SR1P is a small GapA-binding peptide from the Bacillaceae. The site considered here spanned a helix, several strands and their neighbouring loops, mixing hydrophobic and charged side chains.

Target sequence: MEANKKWLSIPKEIRSELINNVFCRNCSDVVAIESFTIEDNQFGIVLKGKCQQCGHAVARVIESE

Starting antibody Fv: VH: QITLKESGPTLVKPTQTLTLTCTFSGFSLTDLDIDLSWIRQPPGKALEWLALIMDDGRKHNNPSLKSRLTVTKDTSKNQVVLTMTNMDPVDTATYYCARALNVTIFDYWGQGTLVTVSS VL: DIQMTQSPSSLSTSVGDRVTITCRASQGIGKTLAWYQQKPGKAPKLLIYEAFILQSGVASRFSGSGSGTDFTFTISSLQPEDVATYFCQQYRRMLYTFGQGTKLEIK

Structure prediction before any mutation:
């Protein structure tokens, strides 16, 4: 199943929380992710984008069963 | 299957240096946003976060213990090593290594190792 | 630093009862809160993250809610295997901190 289909299968309320709770290693803080793409990985999917605060690259792994 | 296991001495004398090794399998510290943390629990007390080492080698130590802690990794052996200097009886605790998913939550833990600091 | 205070410190109740545990942060943390279960002599097990999202493989009788400073963890119908100590953790900022725990027992 494509990464986008896995992402969209997550309820909208949960997706909203996931994009607003991404750790930025540059800010050392939890931030929102912007301009992100969705990719498969061996554990599930990964959101890859930019920190809303500083613009540095950030990612969030979302494990699936 | 993801597993972690702590190894090292279980009895240490005051002033000695503690060295603990976490050996893990089922993941790599080169995986994106998969990091490793050390956490301890004194008998009957709350968990205390000690340190985290990230996939890019950056480290964060608990500031109350910062000068006493060193964390290193050996990705070829799937190991992370905690070194803690100048041990004191108040440092008696069960020491855990745990996988930190997205730097923030600890989704897999080792069984823990009790380290007693006593004369 | 963000202090986490749990209530109650211990709780004794019957199988089938609804259990409610609260956790309060000393400052706003949004929903960056996790709940862990720790059975005697065992390592903690992650149950809930983002205040309300169940970790994979966790029974549906466990749930969480809250935002900001006040959070609630609920077991809808207590089972014998749920005897444990339960901890909250904030991860809004390093230093990550844990609540002091709530020890849950069966009468």
């Amino acid at each position: 199943m494509e990464a986008n289909k896995k992402w969209l299968s997550i309820p909208k309320e949960i997706r909203s929380e996931l994009i607003n709770n991404v750790f930025c290693r540059n800010c050392s803080d939890v931030v929102a992710i912007e301009s992100f793409t969705i990719e498969d990985n061996q554990f599930g999917i990964v959101l890859k984008g930019k920190c809303q605060q500083c613009g540095h690259a950030v990612a969030r792994v979302i494990e699936s069963e | 299957q993801i597993t972690l296991k702590e190894s090292g001495p279980t009895l240490v004398k005051p002033t000695q240096t503690l060295t603990l090794t976490c050996t893990f399998s089922g993941f790599s510290l080169t995986d994106l946003d998969i990091d490793l943390s050390w956490i301890r629990q004194p008998p009957g007390k709350a968990l205390e976060w000690l340190a985290l080492i990230m996939d890019d080698g950056r480290k964060h130590n608990n500031p109350s213990l910062k000068s006493r802690l060193t964390v290193t990794k050996d990705t070829s052996k799937n190991q992370v090593v905690l070194t803690m200097t100048n041990m004191d009886p108040v440092d008696t605790a069960t020491y855990y290594c745990a996988r930190a998913l997205n730097v923030t939550i600890f989704d897999y833990w080792g069984q823990g190792t009790l380290v007693t600091v006593s004369s | 630093d963000i202090q986490m205070t749990q209530s109650p410190s211990s709780l004794s109740t019957s199988v089938g009862d609804r259990v409610t545990i609260t956790c309060r942060a000393s400052q706003g943390i949004g929903k960056t809160l996790a709940w862990y279960q720790q059975k005697p002599g065992k390592a903690p097990k992650l149950l809930i993250y983002e205040a309300f999202i169940l970790q994979s493989g966790v029974a549906s009788r466990f749930s969480g809610s809250g935002s900001g400073t006040d959070f609630t963890f609920t077991i809808s119908s207590l089972q014998p295997e749920d005897v444990a100590t339960y901890f909250c953790q904030q991860y809004r900022r390093m230093l990550y901190t844990f609540g002091q725990g709530t020890k849950l027992e069966i009468k």

Antibody residues are marked VH or VL and numbered sequentially along each chain; unmarked residues belong to the target. Every structure and binding effect described here was predicted by computer, not measured.

## Step 1: VH N102D

VH N102D was predicted to weaken binding and was dropped. In CDR-H3, the asparagine had rested against R60 and V61 and hydrogen-bonded to the V61 backbone. Aspartate has a similar shape but is charged and cannot donate a side-chain hydrogen bond. Either difference might have mattered, but the variant could not be placed reliably on the target.

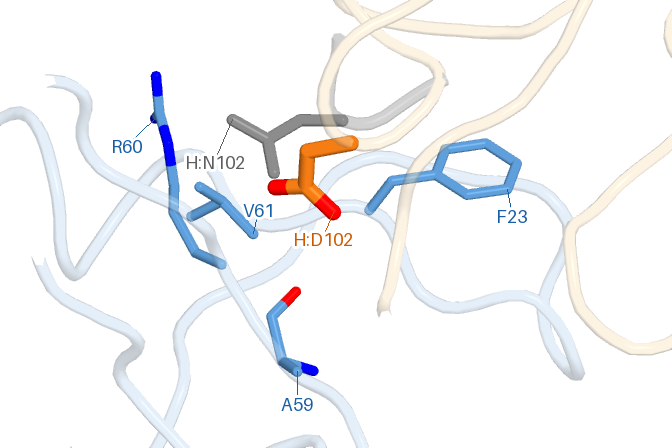
VH N102D near R60 and V61, with the old side chain gray, the new one orange and target residues blue. Here and below, any dashes link polar atoms that lie close in one sampled model; the text goes by what most predictions agree on, which may be fewer bonds.

## Step 2: VH L101Y

After VH L101Y, the modelled interface was plausibly less stable, so leucine stayed. This CDR-H3 residue had lain against V61 and E63. Tyrosine may have been too bulky there, though no trustworthy structure emerged to show it.

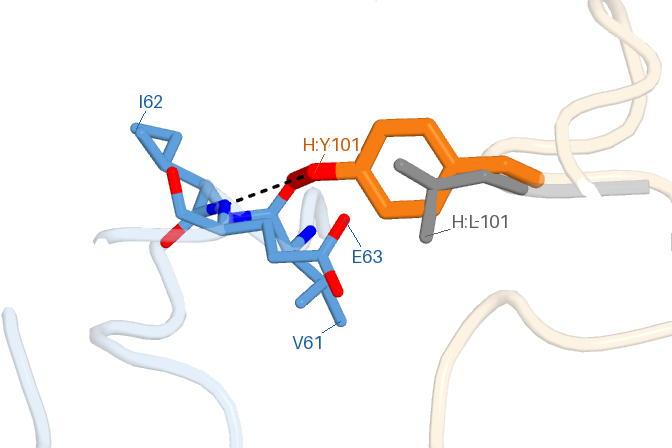
VH L101Y beside V61, I62 and E63.

## Step 3: VH L32D

Relative to the starting design, VH L32D kept predicted affinity level and was not adopted. This CDR-H1 position exchanged nonpolar contact with A59 for a salt bridge to K48, apparently an even trade.

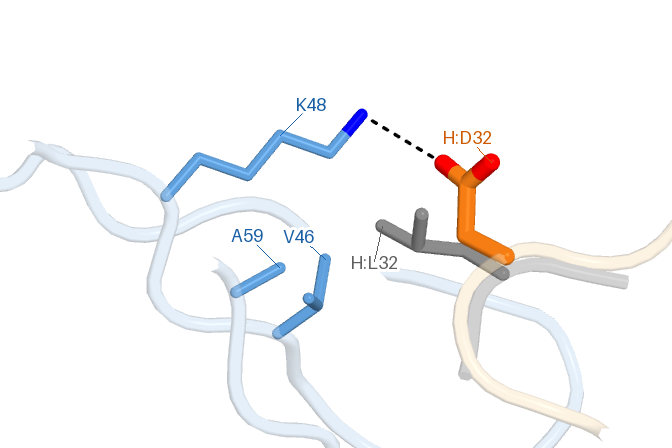
VH L32D with V46, K48 and A59.

## Step 4: VL R92D

With VL R92D, computed binding deteriorated, and arginine was retained. From CDR-L3, it had formed a salt bridge with D29 and a hydrogen bond to the V30 backbone. The variant's placement was uncertain, but an aspartate facing D29 would probably turn attraction into repulsion.

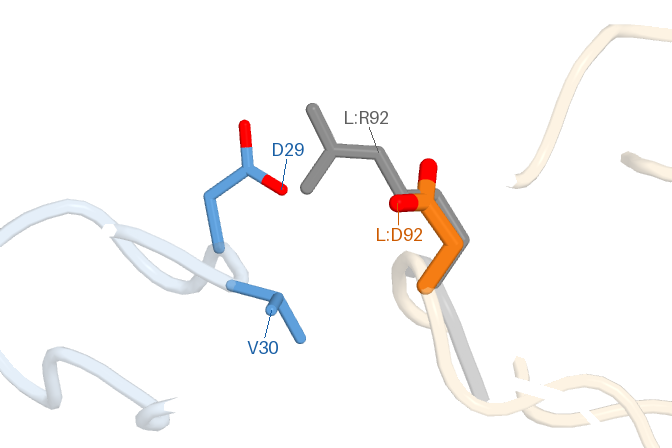
VL R92D, overlaid on the earlier design's pose, near D29 and V30.

## Step 5: VH I34M

The predicted effect of VH I34M was stronger binding, and the change was carried forward. Isoleucine in CDR-H1 had only grazed F43, whereas methionine settled against it, and VH L32 gained contact with V46. A longer, flexible side chain presumably reached the aromatic ring more easily than a branched one.

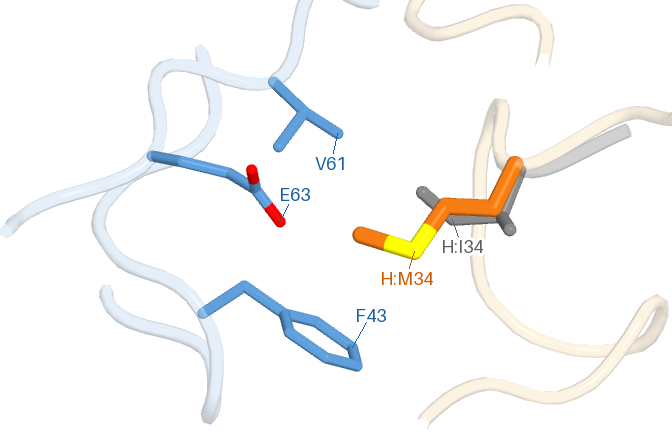
VH I34M with F43, V61 and E63.

## Step 6: VH D35H

For VH D35H, predicted binding was sharply up, and the change was kept. This CDR-H1 aspartate had initially formed a salt bridge with R25, but by now only brushed it, as did histidine. Elsewhere, VH T104 lost contact with F23. These contacts did not explain the large gain; one possibility is relief from burying a poorly paired charge.

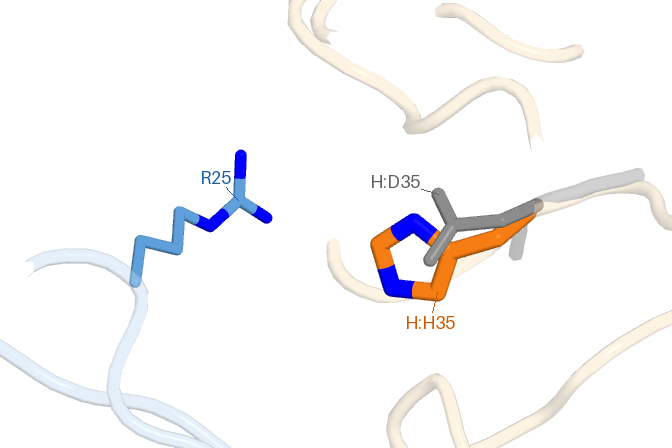
VH D35H near R25.

## Step 7: VL Y91F

VL Y91F strengthened predicted binding and joined the best design so far. Tyrosine in CDR-L3 had scarcely reached V30, while phenylalanine nestled against both F23 and V30. Removing the hydroxyl probably suited this hydrophobic patch. Nearby, VL T32 replaced VL E50 in hydrogen-bonding to N21, VL I53 gained contact with E17, and VL R92 leaned onto D29.

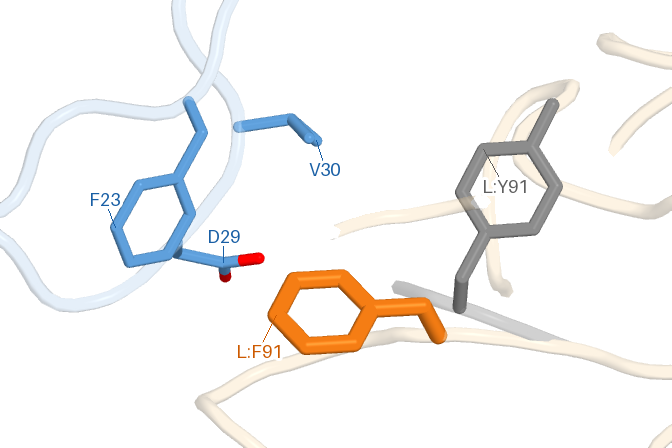
VL Y91F with F23, D29 and V30.

## Step 8: VH D33Q

After VH D33Q, the modelled interface was plausibly as stable as before, so aspartate stayed. This CDR-H1 residue, originally paired with R25, now hydrogen-bonded to the V61 backbone. Glutamine still touched V61 but lost that bond. VH N102 switched its hydrogen bonding from the N21 and F23 backbones to that of V61, perhaps compensating, while VH M34 lost contact with V61.

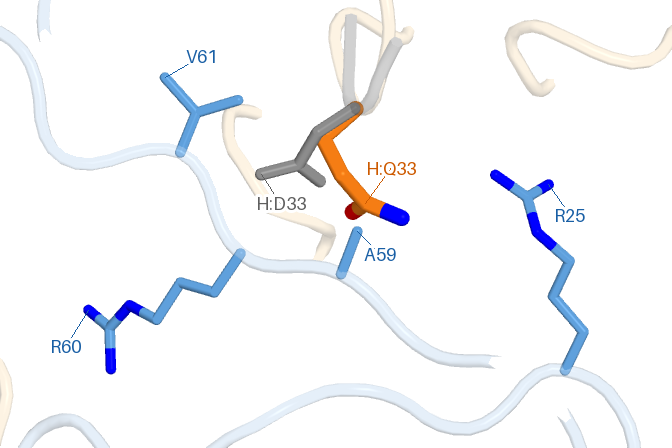
VH D33Q with R25, A59, R60 and V61.

## Step 9: VL I53W

Against the best design so far, VL I53W lowered predicted affinity and was discarded. Isoleucine in CDR-L2 had fitted against I14, E17 and L18 on the helix; tryptophan retained only I14, and VL F52 lost E13. The broad ring probably fitted the helix poorly, outweighing gains that included a salt bridge from VL K31 to E17.

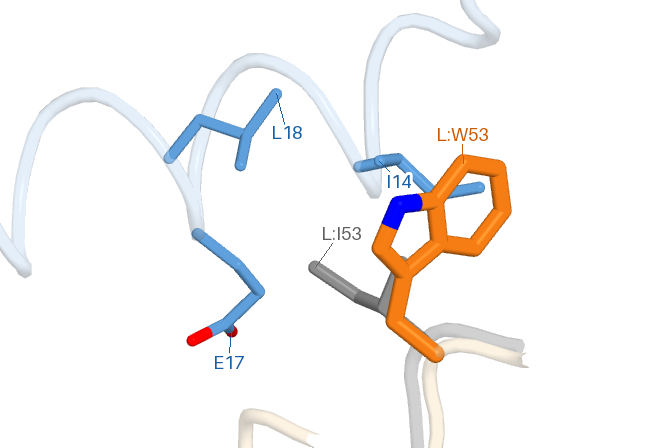
VL I53W beside I14, E17 and L18.

## Step 10: VH M54D

With VH M54D, computed binding held steady, and methionine remained. In CDR-H2, it had lain against F23 and R25, whereas aspartate formed a salt bridge with R25. Among the neighbouring shifts, VH R58 lost its hydrogen bond to the R25 backbone. The new charge pair seemingly just repaid what was lost.

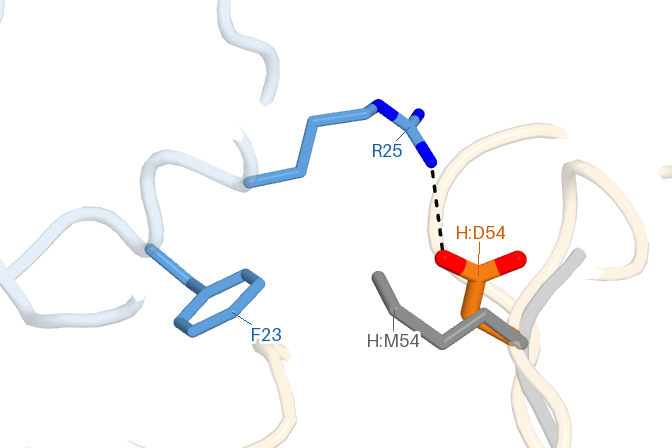
VH M54D with F23 and R25.

## Step 11: VL T32Y

The expected effect of VL T32Y was weaker binding, so it was set aside. Threonine in CDR-L1 had hydrogen-bonded to N21; tyrosine instead pressed against N21 and V30. VL E50 regained its bond to N21, and close packing against D29 passed from VL R92 to VL R93. The larger ring may have disturbed a region better served by a small polar residue.

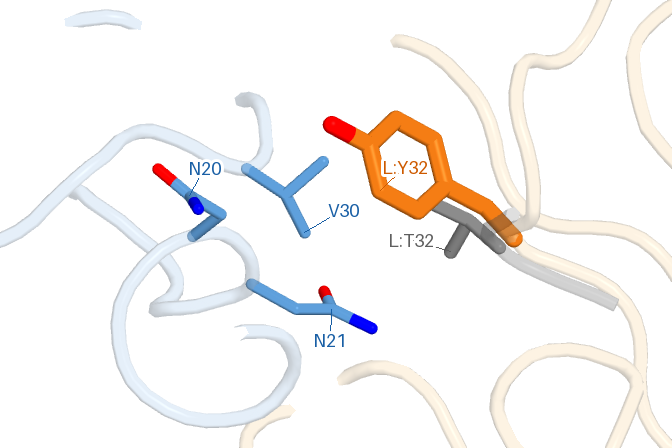
VL T32Y near N20, N21 and V30.

## Step 12: VH N102Y

For VH N102Y, predicted binding was down, and asparagine stayed. Tyrosine preserved contact with R60 but lost the hydrogen bonds to the N21 and F23 backbones, while VL I53 lost L18. Together with step 1, this suggested that the position needed a compact, neutral amide able to bond to the target's backbone.

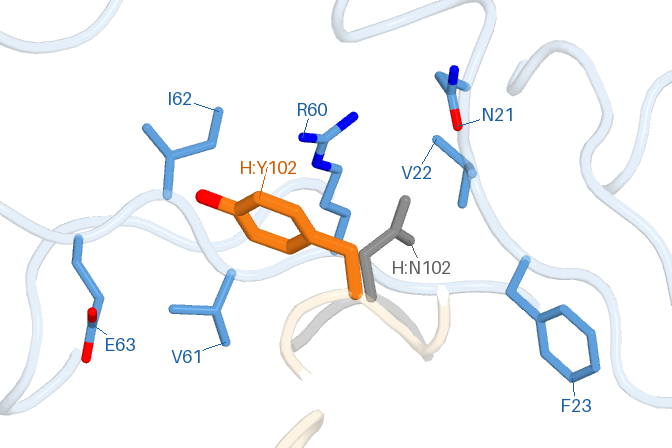
VH N102Y with N21, F23, R60 and V61.

## Step 13: VL S56K

VL S56K left predicted binding essentially unchanged and was not kept. Serine in CDR-L2 had skimmed E65; lysine lay against it and formed a salt bridge with E63. Near the target's C-terminus, competition from water and the cost of ordering flexible groups may have cancelled the attraction.

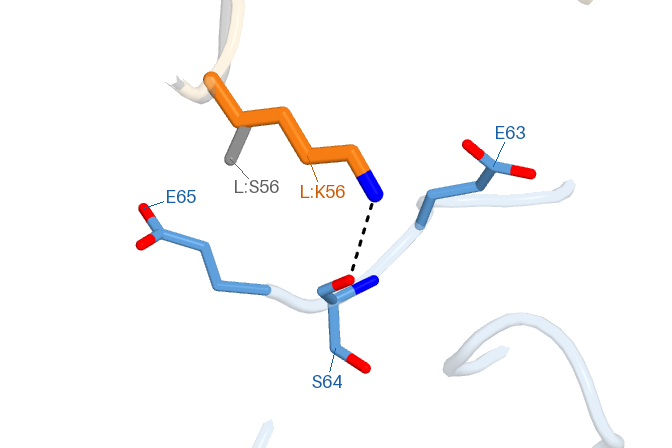
VL S56K beside E63, S64 and E65.

## Step 14: VL R93N

The modelled interface after VL R93N was plausibly just as stable, so arginine remained. Both residues made a backbone hydrogen bond from CDR-L3 to D29. A bond made through the main chain can survive a side-chain swap, which probably explained the tolerance.

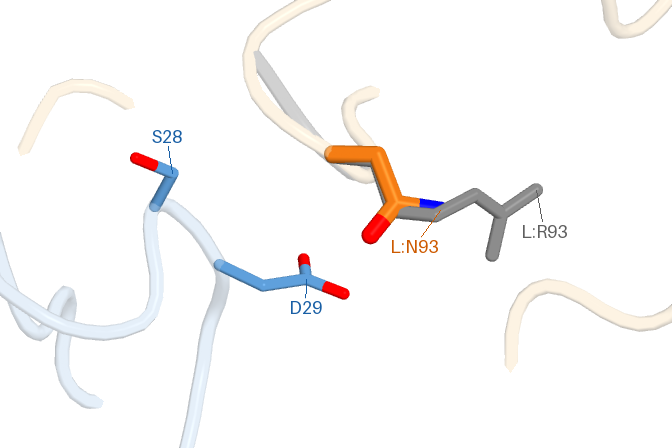
VL R93N near S28 and D29.

## Step 15: VH Y108R

Compared with the best design so far, VH Y108R kept predicted affinity at baseline and was not adopted. Tyrosine in CDR-H3 had made only glancing contact with E63, while arginine formed a salt bridge. VH R99 already paired with E63, so another positive partner may have had little to add.

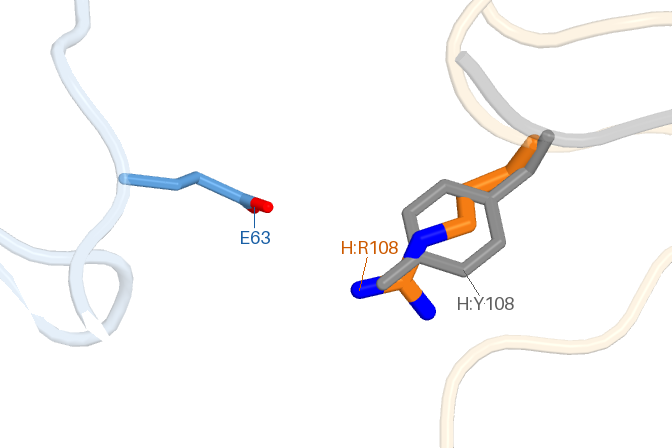
VH Y108R beside E63.

## Step 16: VH R58E

With VH R58E, computed binding stayed level, and arginine was retained. In CDR-H2, it had rested against R25 and hydrogen-bonded to its backbone, at the price of bringing positive charges together. Glutamate hardly reached R25. Losing both the contacts and the repulsion plausibly balanced out.

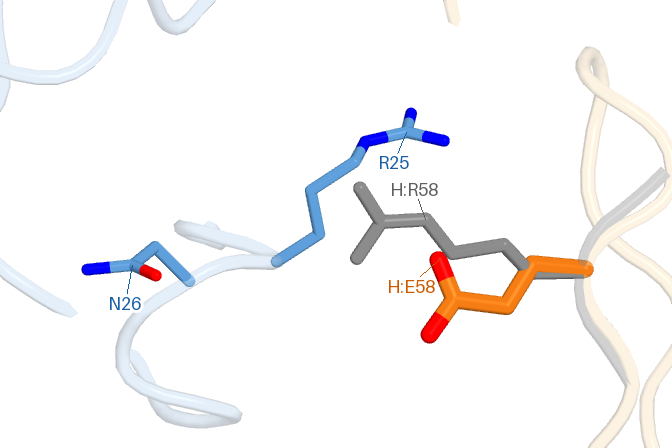
VH R58E near R25 and N26.

## The final design

The best design overall combined VH I34M/D35H with VL Y91F. It was predicted to bind far better than the start, with a confidently modelled interface.

Final sequences: VH: QITLKESGPTLVKPTQTLTLTCTFSGFSLTDLDMHLSWIRQPPGKALEWLALIMDDGRKHNNPSLKSRLTVTKDTSKNQVVLTMTNMDPVDTATYYCARALNVTIFDYWGQGTLVTVSS VL: DIQMTQSPSSLSTSVGDRVTITCRASQGIGKTLAWYQQKPGKAPKLLIYEAFILQSGVASRFSGSGSGTDFTFTISSLQPEDVATYFCQQFRRMLYTFGQGTKLEIK

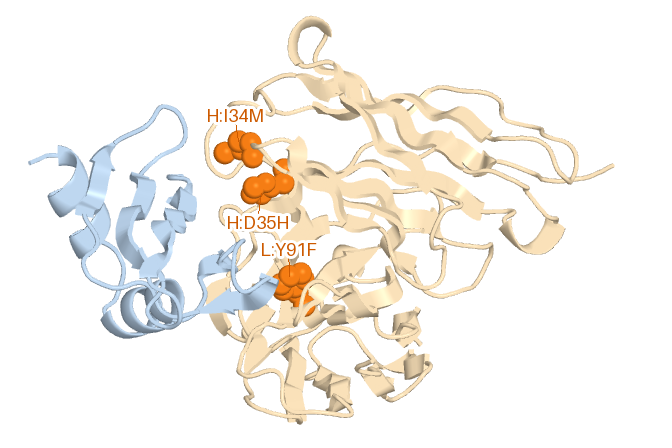
The final complex, with the target pale blue, the antibody pale orange and side chains that differ from the start as orange spheres.

## What SR1P wanted from a binder

The predictions favored well-fitted hydrophobic side chains: methionine at VH 34 against F43 and V61, phenylalanine at VL 91 against F23 and V30, and isoleucine at VL 53 along the helix. Histidine in place of aspartate at VH 35 gave the largest predicted gain, although its cause remained unclear.

Among polar residues, they favored asparagine at VH 102 for bonding to the target's backbone, threonine at VL 32 for N21, and arginine at VL 92 opposite D29. The final model also paired VH D55 and VH D56 with R25, VH R99 with E63, and VL E50 with R60, though those positions were never varied.

The predictions argued against large aromatic replacements at VH 101, VH 102, VL 32 and VL 53, and against aspartate at VH 102 or VL 92. New salt bridges to K48, R25 or E63 brought no clear predicted benefit, so the computed preference was for close fit with the key polar partners preserved.